# Mutating a minibinder against the Cry22Aa Ig-like domain-containing protein

The target is a bacterial protein annotated as pesticidal crystal protein Cry22Aa Ig-like domain-containing protein.

Target sequence: MKTTKLAIATILMISVASTSCKKGCMDGDAENYSSEAKKDDGSCVYAPTITLNGQSTITLSVGDTYTELGATAENADGSTAEVTVDNSDVNTSQVGTYTVTYSAENEHGEALVTRTVIVEINQSSYLVNWAVDCPDCGTTTFPLADPTVTAGATESDLLLDGFFTLVGGTAEATISGTSITFPQQTISITGGQIDFSGTGTMNSSGTAFTVDFTYDNTVPLVGGSGTATATYTKQ

Starting binder sequence: NEILIRLIEEIIRILIRLILDVERRERRAREEARRNGPNGGPGGEPDEEELRRLKAELKELRAEFQEAMQMLQAAKAAA

Backbone model:
Amino acid sequence: MKTTKLAIATILMISVASTSCKKGCMDGDAENYSSEAKKDDGSCVYAPTITLNGQSTITLSVGDTYTELGATAENADGSTAEVTVDNSDVNTSQVGTYTVTYSAENEHGEALVTRTVIVEINQSSYLVNWAVDCPDCGTTTFPLADPTVTAGATESDLLLDGFFTLVGGTAEATISGTSITFPQQTISITGGQIDFSGTGTMNSSGTAFTVDFTYDNTVPLVGGSGTATATYTKQ
Amino acid sequence: NEILIRLIEEIIRILIRLILDVERRERRAREEARRNGPNGGPGGEPDEEELRRLKAELKELRAEFQEAMQMLQAAKAAA
Repeated sequence: MKTTKLAIATILMISVASTSCKKGCMDGDAENYSSEAKKDDGSCVYAPTITLNGQSTITLSVGDTYTELGATAENADGSTAEVTVDNSDVNTSQVGTYTVTYSAENEHGEALVTRTVIVEINQSSYLVNWAVDCPDCGTTTFPLADPTVTAGATESDLLLDGFFTLVGGTAEATISGTSITFPQQTISITGGQIDFSGTGTMNSSGTAFTVDFTYDNTVPLVGGSGTATATYTKQ
Repeated sequence: NEILIRLIEEIIRILIRLILDVERRERRAREEARRNGPNGGPGGEPDEEELRRLKAELKELRAEFQEAMQMLQAAKAAA
């Protein structure tokens, strides 16, 4: 009789333990998530939630100023958490993709969010003053001058005003990434014309670009044809 | 007549030389200002009045060059 009462009590103790639901945090997003929890006991705790101010990807032209837009952080109870910003990787003087890191922590955990900053060569990279050097241009046959560069018809187009020393003129160019192209074109003057085209490359700092020109100048006394490599350096 | 054409051509050659000299002087003025910048010299900005004068001179010489080219074209067409 005692063994039967002990066995029933043992079975009841086992049954109570087996039917007792393990309590804990059932939310997989919580810091104290328990995969064994069968009932939520309201114990879930969370790291802060970080929200970026503005876009998560920012695109700048090389040489632009980086403006820190910041982020906000909020605890689960609605209180604010302090955000630590690390934007020391951003180098707007070089083409590249940079990461800004935002962190916030509370007594429960840490949150971490990033912003991507892309620094590129685009139209605005060219809208500065340039000095040209072209030792192979000849004195009169393809005499390049320091241009005034303005935006053309599209975001990919440039106008180089004052293109030639002797007559000025405006050259047209198109850009794609670091590439610059002068499509086949003509600058006409009294008594002749200068036909030319070129292809070139901007460096990764946006401080110099080279162009390989092909030209045919039919202007009397000064004309000639050939090829030349020009270097344009940012003033 | 051939003598007139040669005179106009010589004027054009002189104008070309003058244009190239003004451009060289302008480039030199900018280069000197850069070398005399804050770390190797003071506000190394170019003399704006000098550069303005050189740019005005360049514009005038280019206009004279174009006019001389028109005269050459007319002289050759009459011959």

All structures and outcomes here are computed predictions, and none has been tested experimentally.

## Ile12 to Leu

In the starting design, our first reference, Ile12 on binder helix 1 rests against target Leu221. With Leu in its place, the variant ranks worse, and the binder can no longer be placed reliably on the target. The two side chains differ mainly in branching, so shape probably matters here as well as hydrophobicity.

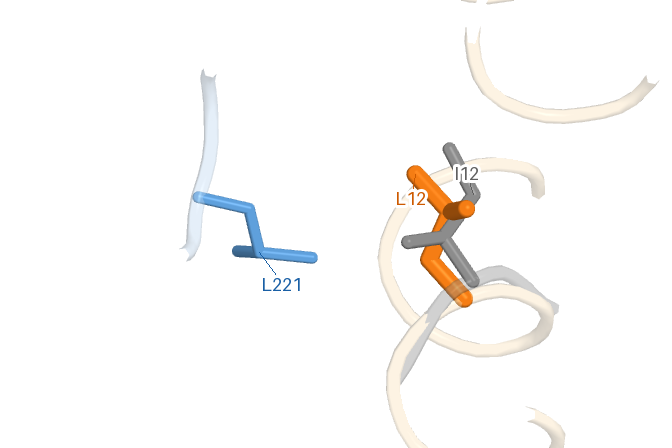
Ile12 to Leu beside target Leu221, with the old side chain gray, the new one orange and target residues blue. Here and below, any dashes link polar atoms that lie close in one sampled model; only those that persist from model to model count as bonds in the text.

## Arg27 to Lys, Arg34 to Glu, Gln66 to Asn, Met69 to Trp

Met69, on binder helix 2, lies against target Thr190 and Pro220. The others make only glancing contacts with the target: Arg27 with Val132 and Asp146, Arg34 with Gln235, and Gln66 with Val167, Ile189 and Thr190.

The calculation strongly disfavors this variant and finds no dependable binding arrangement. Trp may be too bulky for position 69, but four simultaneous mutations leave the cause open.

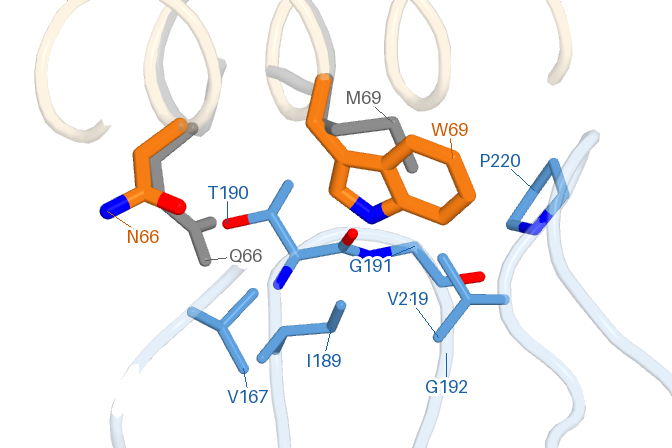
Met69 to Trp and Gln66 to Asn, overlaid on the reference near target Val167, Ile189, Thr190 and Pro220.

## Ile19 to Thr, Glu23 to Tyr, Arg30 to Tyr, Arg62 to Leu

Binder Ile19 contacts target Leu166, Glu23 contacts target Thr165, and Arg30 forms a salt bridge with target Asp146. Binder Arg62 hydrogen-bonds to the target backbone at Phe164 and Thr165 and leans on Thr165 and Leu166.

This variant is expected to be a much weaker binder, and its placement is uncertain. Tyr lacks the charge for the salt bridge, Leu has no side-chain hydrogen-bond donor, and Thr offers less nonpolar surface. Any of these could contribute.

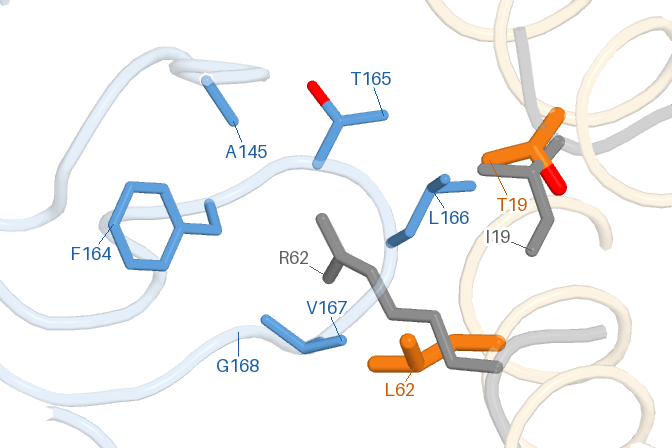
Arg62 to Leu and Ile19 to Thr near target Phe164, Thr165, Leu166 and Val167.

## Glu23 to Met, Arg27 to Ala, Arg62 to His, Leu72 to Met

Binder Glu23 and Arg62 both meet target Thr165, while Arg27 grazes target Val132 and Asp146, and Leu72 grazes target Pro220. The mutations together are predicted to be highly deleterious, leaving no trustworthy model of the complex. Perhaps the short, rigid His cannot reach the backbone that Arg62 engages, and Ala27 also removes a positive charge near Asp146.

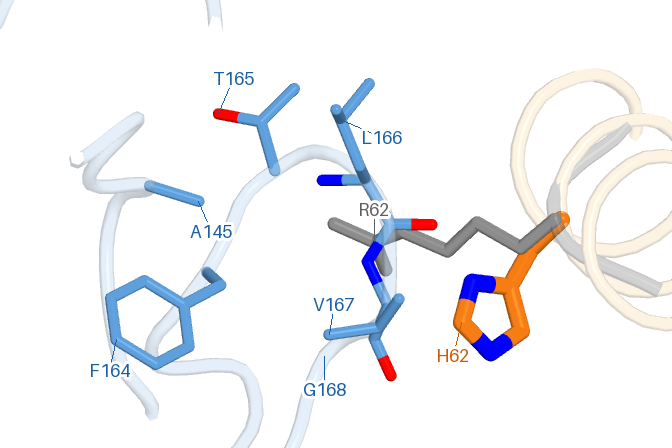
Arg62 to His, overlaid on the reference near target Phe164, Thr165 and Leu166.

## Ile16 to Val, Arg34 to Asn, Leu58 to Ile, Arg62 to His

Binder Ile16 sits against target Leu166 and Val222, and Arg62 holds the target backbone nearby. Arg34 just reaches target Gln235, and Leu58 has no lasting target contact.

The variant ranks far worse, with no settled position on the target. His62 has now appeared in two such variants, though never alone. The smaller Val16 could also leave a hydrophobic gap.

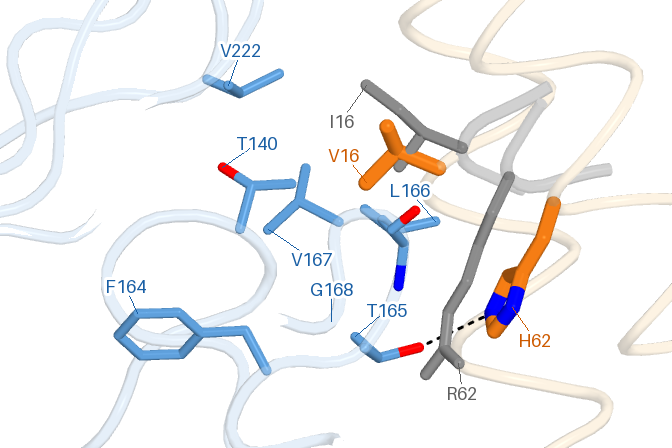
Arg62 to His and Ile16 to Val near target Thr165, Leu166 and Val222.

## Ala33 to Leu

Ala33, on binder helix 1, makes no consistent contact with the target. With Leu here the modelled interaction gets stronger, and this variant becomes the reference.

Leu33 also stays clear of the target, but its neighbor Arg34 gains a hydrogen bond to target Gln235. The benefit is presumably indirect, perhaps through a small adjustment of the helix.

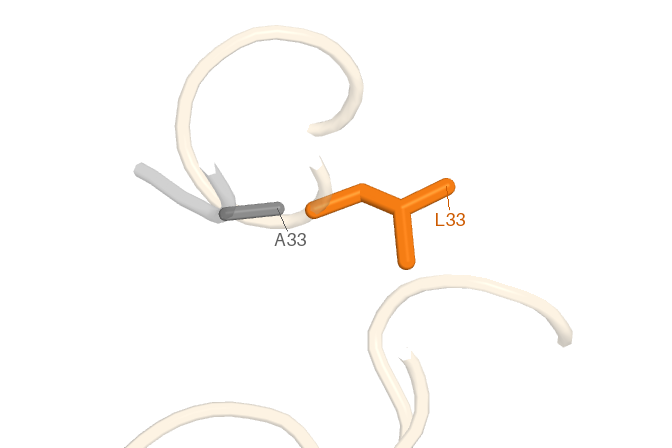
Ala33 to Leu, with the old binder overlaid on the new model and no target residue close enough to draw.

## Glu23 to Asn, Arg27 to Lys, Glu45 to Arg, Arg62 to Gln

In the current reference, Glu23 touches target Thr165 and puts its negative charge near target Asp146, with which Arg27 forms a salt bridge. Arg62 bonds to the target backbone at Phe164 and Thr165 and contacts Leu166 and Val167. Glu45 makes no steady target contact.

The calculation favors this variant, and all four mutations are carried forward. Asn23 keeps the Thr165 contact without the like charge. Lys27 retains the salt bridge and adds a hydrogen bond to the backbone of target Val132. Gln62 still bonds to the Thr165 backbone and contacts Leu166 and Val167, so position 62 does not require a charge. Arg45 stays off the interface. Relieved repulsion is a plausible reason for the gain, but no mutation is isolated.

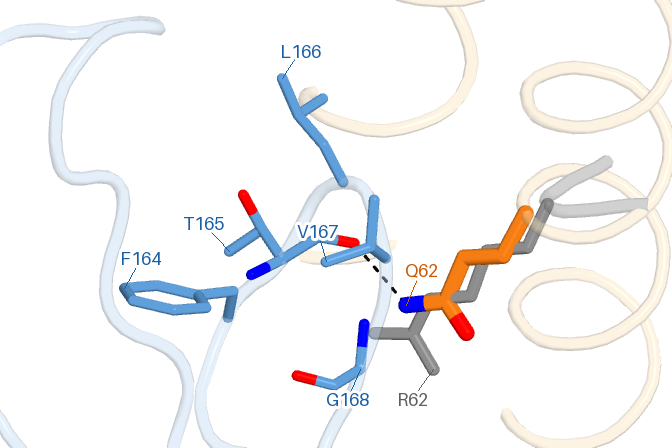
Arg62 to Gln beside target Phe164, Thr165, Leu166 and Val167.

## Arg30 to Lys, Leu58 to Phe, Gln66 to Lys, Met69 to Val

Binder Arg30 pairs with target Asp146, and Met69 rests on target Pro220. Leu58 only skims target Thr165, as Gln66 does target Val167, Ile189 and Thr190. The new combination ranks better and takes over as the reference.

Lys30 preserves the salt bridge, and Phe58 settles against target Ala145 and Thr165. Lys66 lies along target Val167 and Ile189, Val69 fits against target Ile189, Gly191 and Pro220, and the unchanged Phe65 now reaches target Val219. Helix 2 seems to sit more snugly on this largely nonpolar surface, an effect that belongs to the set as a whole.

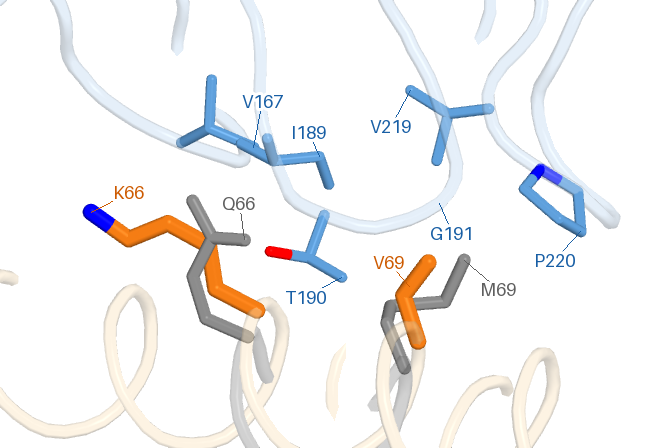
Met69 to Val and Gln66 to Lys among target Val167, Ile189, Gly191 and Pro220.

## Ile12 to Trp, Ile16 to Arg, Lys30 to His, Leu72 to Val

Binder Ile12 and Ile16 cover target Leu221, Leu166 and Val222. Lys30 pairs with target Asp146, and Leu72 brushes target Pro220.

Predicted binding is much weaker, and no reliable complex emerges. Arg16 brings charge to a hydrophobic patch, and the mostly neutral His30 probably gives up the salt bridge. Trp12, like Leu earlier, may be the wrong shape.

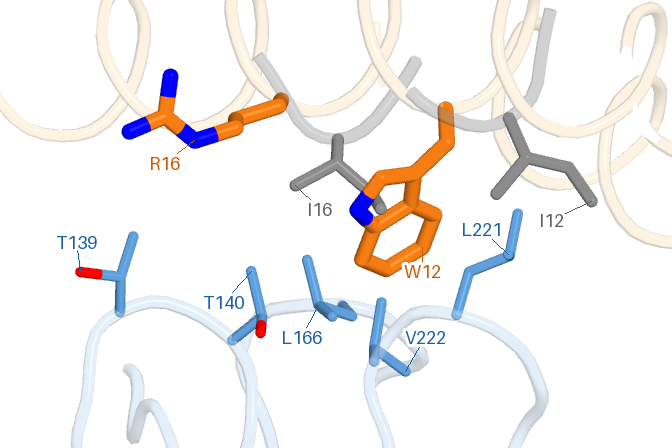
Ile16 to Arg and Ile12 to Trp, overlaid on the reference near target Leu166, Leu221 and Val222.

## Ile19 to Val, Lys27 to Arg, Arg34 to Gln, Phe65 to Met

Binder Phe65 nestles among target Leu166, Val167, Val219 and Val222, and Ile19 meets target Thr165 and Leu166. Lys27 engages target Val132 and Asp146, while Arg34 bonds to target Gln235.

The variant is strongly disfavored, with its position unresolved. Arg27 was present in earlier references, so lost packing at 19 and 65, or a lost bond at 34, seems more likely to be responsible.

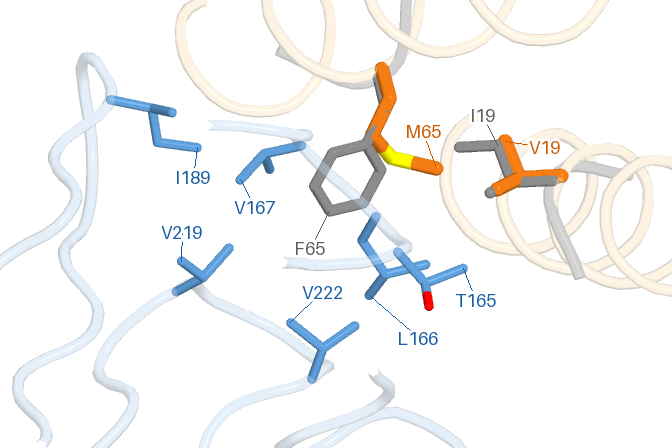
Phe65 to Met and Ile19 to Val, overlaid on the reference near target Leu166, Val167, Val219 and Val222.

## Asn23 to Trp, Arg34 to Tyr, Gln62 to Tyr, Val69 to His

Binder Asn23 and Gln62 meet target Thr165, Arg34 bonds to target Gln235, and Val69 contacts target Ile189, Gly191 and Pro220. Putting rings at all four positions is predicted to be very deleterious, and the binder finds no clear site. Crowding around Thr165, or polar His on a nonpolar surface, could explain this.

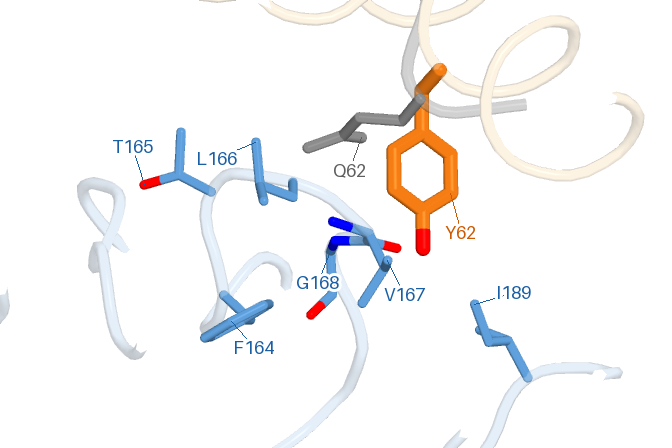
Gln62 to Tyr, overlaid on the reference near target Phe164, Thr165 and Val167.

## Lys55 to Gln

Lys55, on binder helix 2, has no persistent target contact. The mutation is predicted to be neutral and is not kept. Gln55 makes no contact either, which suggests this charge matters little.

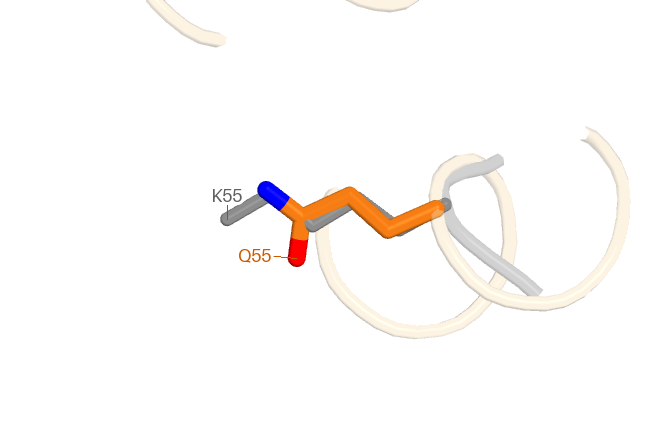
Lys55 to Gln, with no target residue near enough to draw.

## Glu9 to Ile, Leu20 to Tyr, Lys30 to Met, Arg34 to Val

Binder Glu9 lies against target Leu221, and Leu20 lightly touches target Thr139, Thr165 and Leu166. Lys30 and Arg34 make their polar links to target Asp146 and Gln235.

This variant ranks much worse and cannot be placed with confidence. Neither Met nor Val can supply those polar links, which may outweigh any added hydrophobic contact.

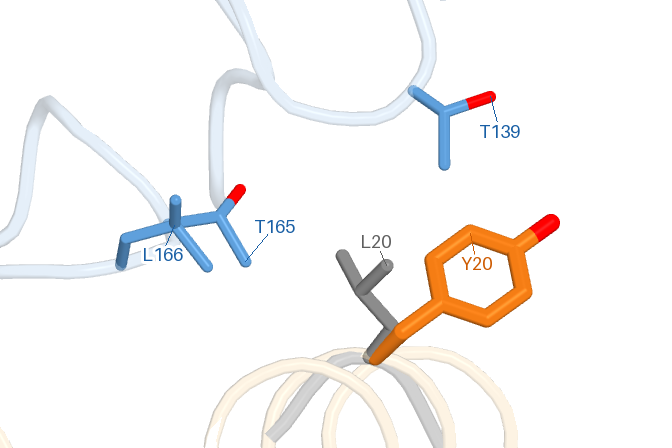
Leu20 to Tyr, overlaid on the reference near target Thr139, Thr165 and Leu166.

## Glu9 to Leu, Arg13 to Val, Leu20 to His, Gln70 to Asn

Binder Glu9 and, more faintly, Arg13 touch target Leu221. Leu20 skims target Thr139, Thr165 and Leu166, and Gln70 rests on target Thr190.

A far weaker binder is expected, again without a dependable model. The contacts do not single out a cause, although this variant and the previous one both replace Glu9 and put a polar ring at position 20.

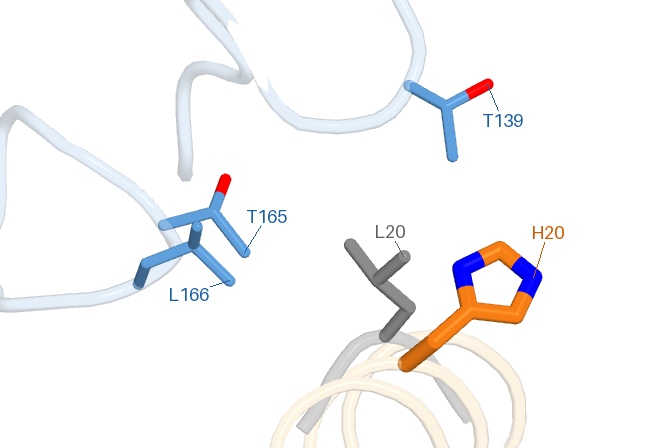
Leu20 to His, overlaid on the reference near target Thr139, Thr165 and Leu166.

## Glu9 to Asn, Arg13 to Glu, Lys66 to Tyr, Leu72 to Phe

Binder Glu9 and Arg13 border target Leu221, Lys66 lies along target Val167 and Ile189, and Leu72 grazes target Pro220. With these mutations the modelled interaction gets much weaker.

Phe72 gains contact with Leu221, and binder Gln73 bonds to the backbone of target Gly191. However, Asn9 hardly reaches Leu221, Glu13 loses touch, and Tyr66 merely brushes target Leu166. Binder Phe65 and Val69 also lose target Val219 and Gly191, respectively. The binder appears to shift, giving up more than it gains.

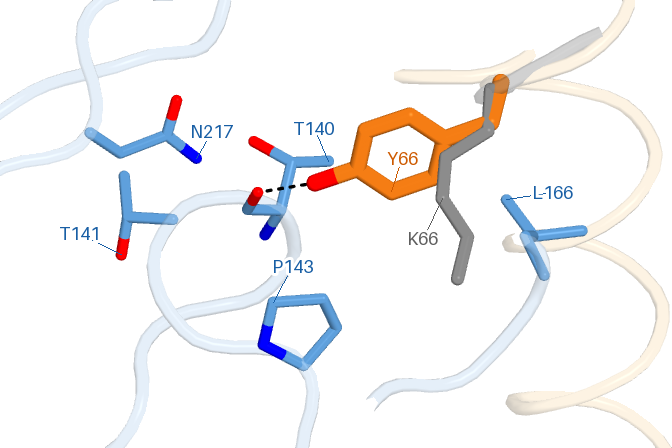
Lys66 to Tyr, with the old binder overlaid on the new model near target Thr140, Pro143 and Leu166.

## Phe58 to Leu

This mutation restores the starting residue where Phe58 contacts target Ala145 and Thr165. The variant ranks about the same, so the reference keeps Phe. Leu58 only grazes Thr165, implying that the ring's extra contact adds little and that the earlier gain came mainly from its companion mutations.

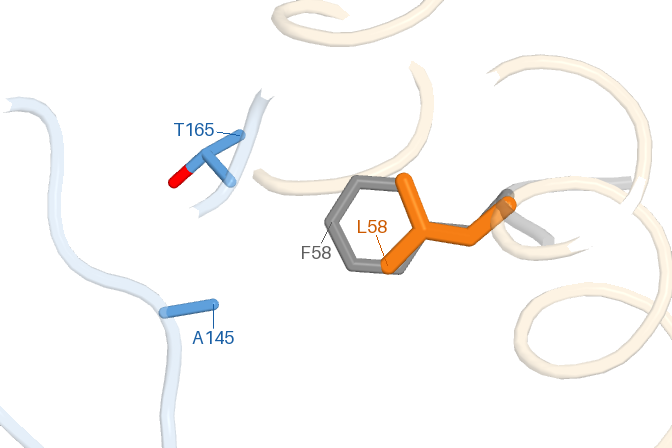
Phe58 to Leu beside target Ala145 and Thr165.

## Leu20 to Phe, Val69 to Leu, Gln70 to Ala, Gln73 to Ala

Binder Leu20 lightly touches target Thr139, Thr165 and Leu166, and Val69 meets target Ile189, Gly191 and Pro220. Gln70 and Gln73 rest on target Thr190 and Gly191, respectively. The set is predicted to be neutral and is not adopted.

Phe20 contacts target Pro143, Thr165 and Leu166, so a ring can fit here. Leu69 sits on target Val219 and Pro220, while Phe65 loses Val219. Ala70 keeps Thr190, and Ala73 loses contact. Gains and losses may cancel.

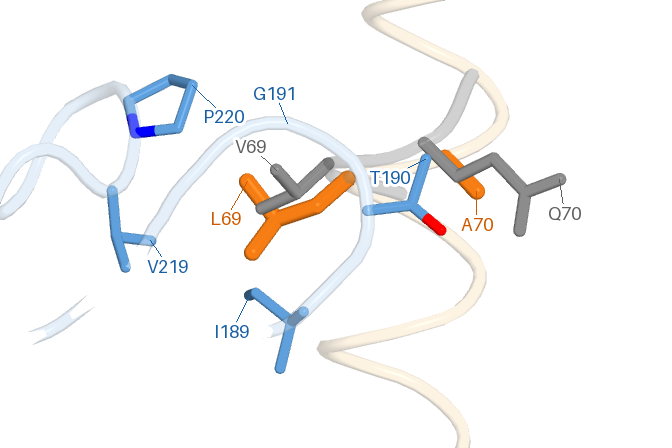
Val69 to Leu and Gln70 to Ala near target Ile189, Thr190, Val219 and Pro220.

## The final design

The best design combines Glu23 to Asn, Arg27 to Lys, Arg30 to Lys, Ala33 to Leu, Glu45 to Arg, Leu58 to Phe, Arg62 to Gln, Gln66 to Lys and Met69 to Val. It ranks far better than the start, and its interface is predicted with confidence.

Final binder sequence: NEILIRLIEEIIRILIRLILDVNRREKRAKEELRRNGPNGGPGGRPDEEELRRLKAEFKELQAEFKEAVQMLQAAKAAA

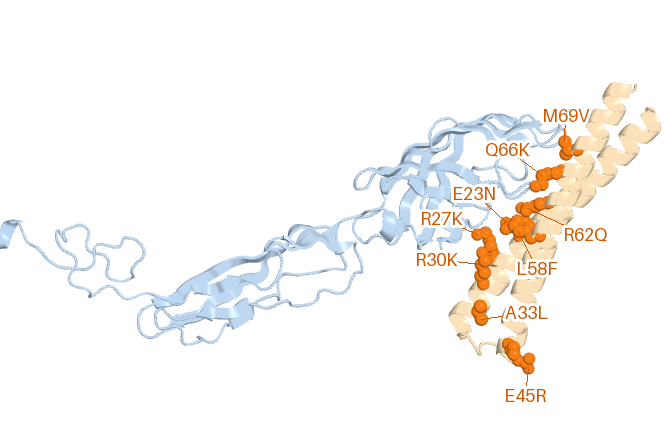
The final complex, with the target pale blue, the binder pale orange and side chains that differ from the start as orange spheres.

## What this target wants from a binder

The predictions favor well-fitted hydrophobic side chains against target Leu166, Val167, Val219, Leu221 and Val222, supplied by binder Ile12, Ile16, Ile19 and Phe65. Beside them, they favor a modest aliphatic residue at 69 near target Pro220, and Lys66 along target Val167 and Ile189.

Around this core, the calculation prefers positive charges at binder positions 27 and 30 for target Asp146, with neutral Asn at 23. It also favors a flexible hydrogen-bond donor at 62 for the target Thr165 backbone, and Arg34 for target Gln235, apparently helped by Leu33. Binder positions 55, 58, 70 and 73 look more forgiving.

The predictions argue against reshaping or charging the hydrophobic core, removing the Asp146 partners, replacing Glu9, or placing rings at 23, 62, 66 or 69. Apart from Ile12 to Leu, these cautions come from combined mutations and are less certain for any single position.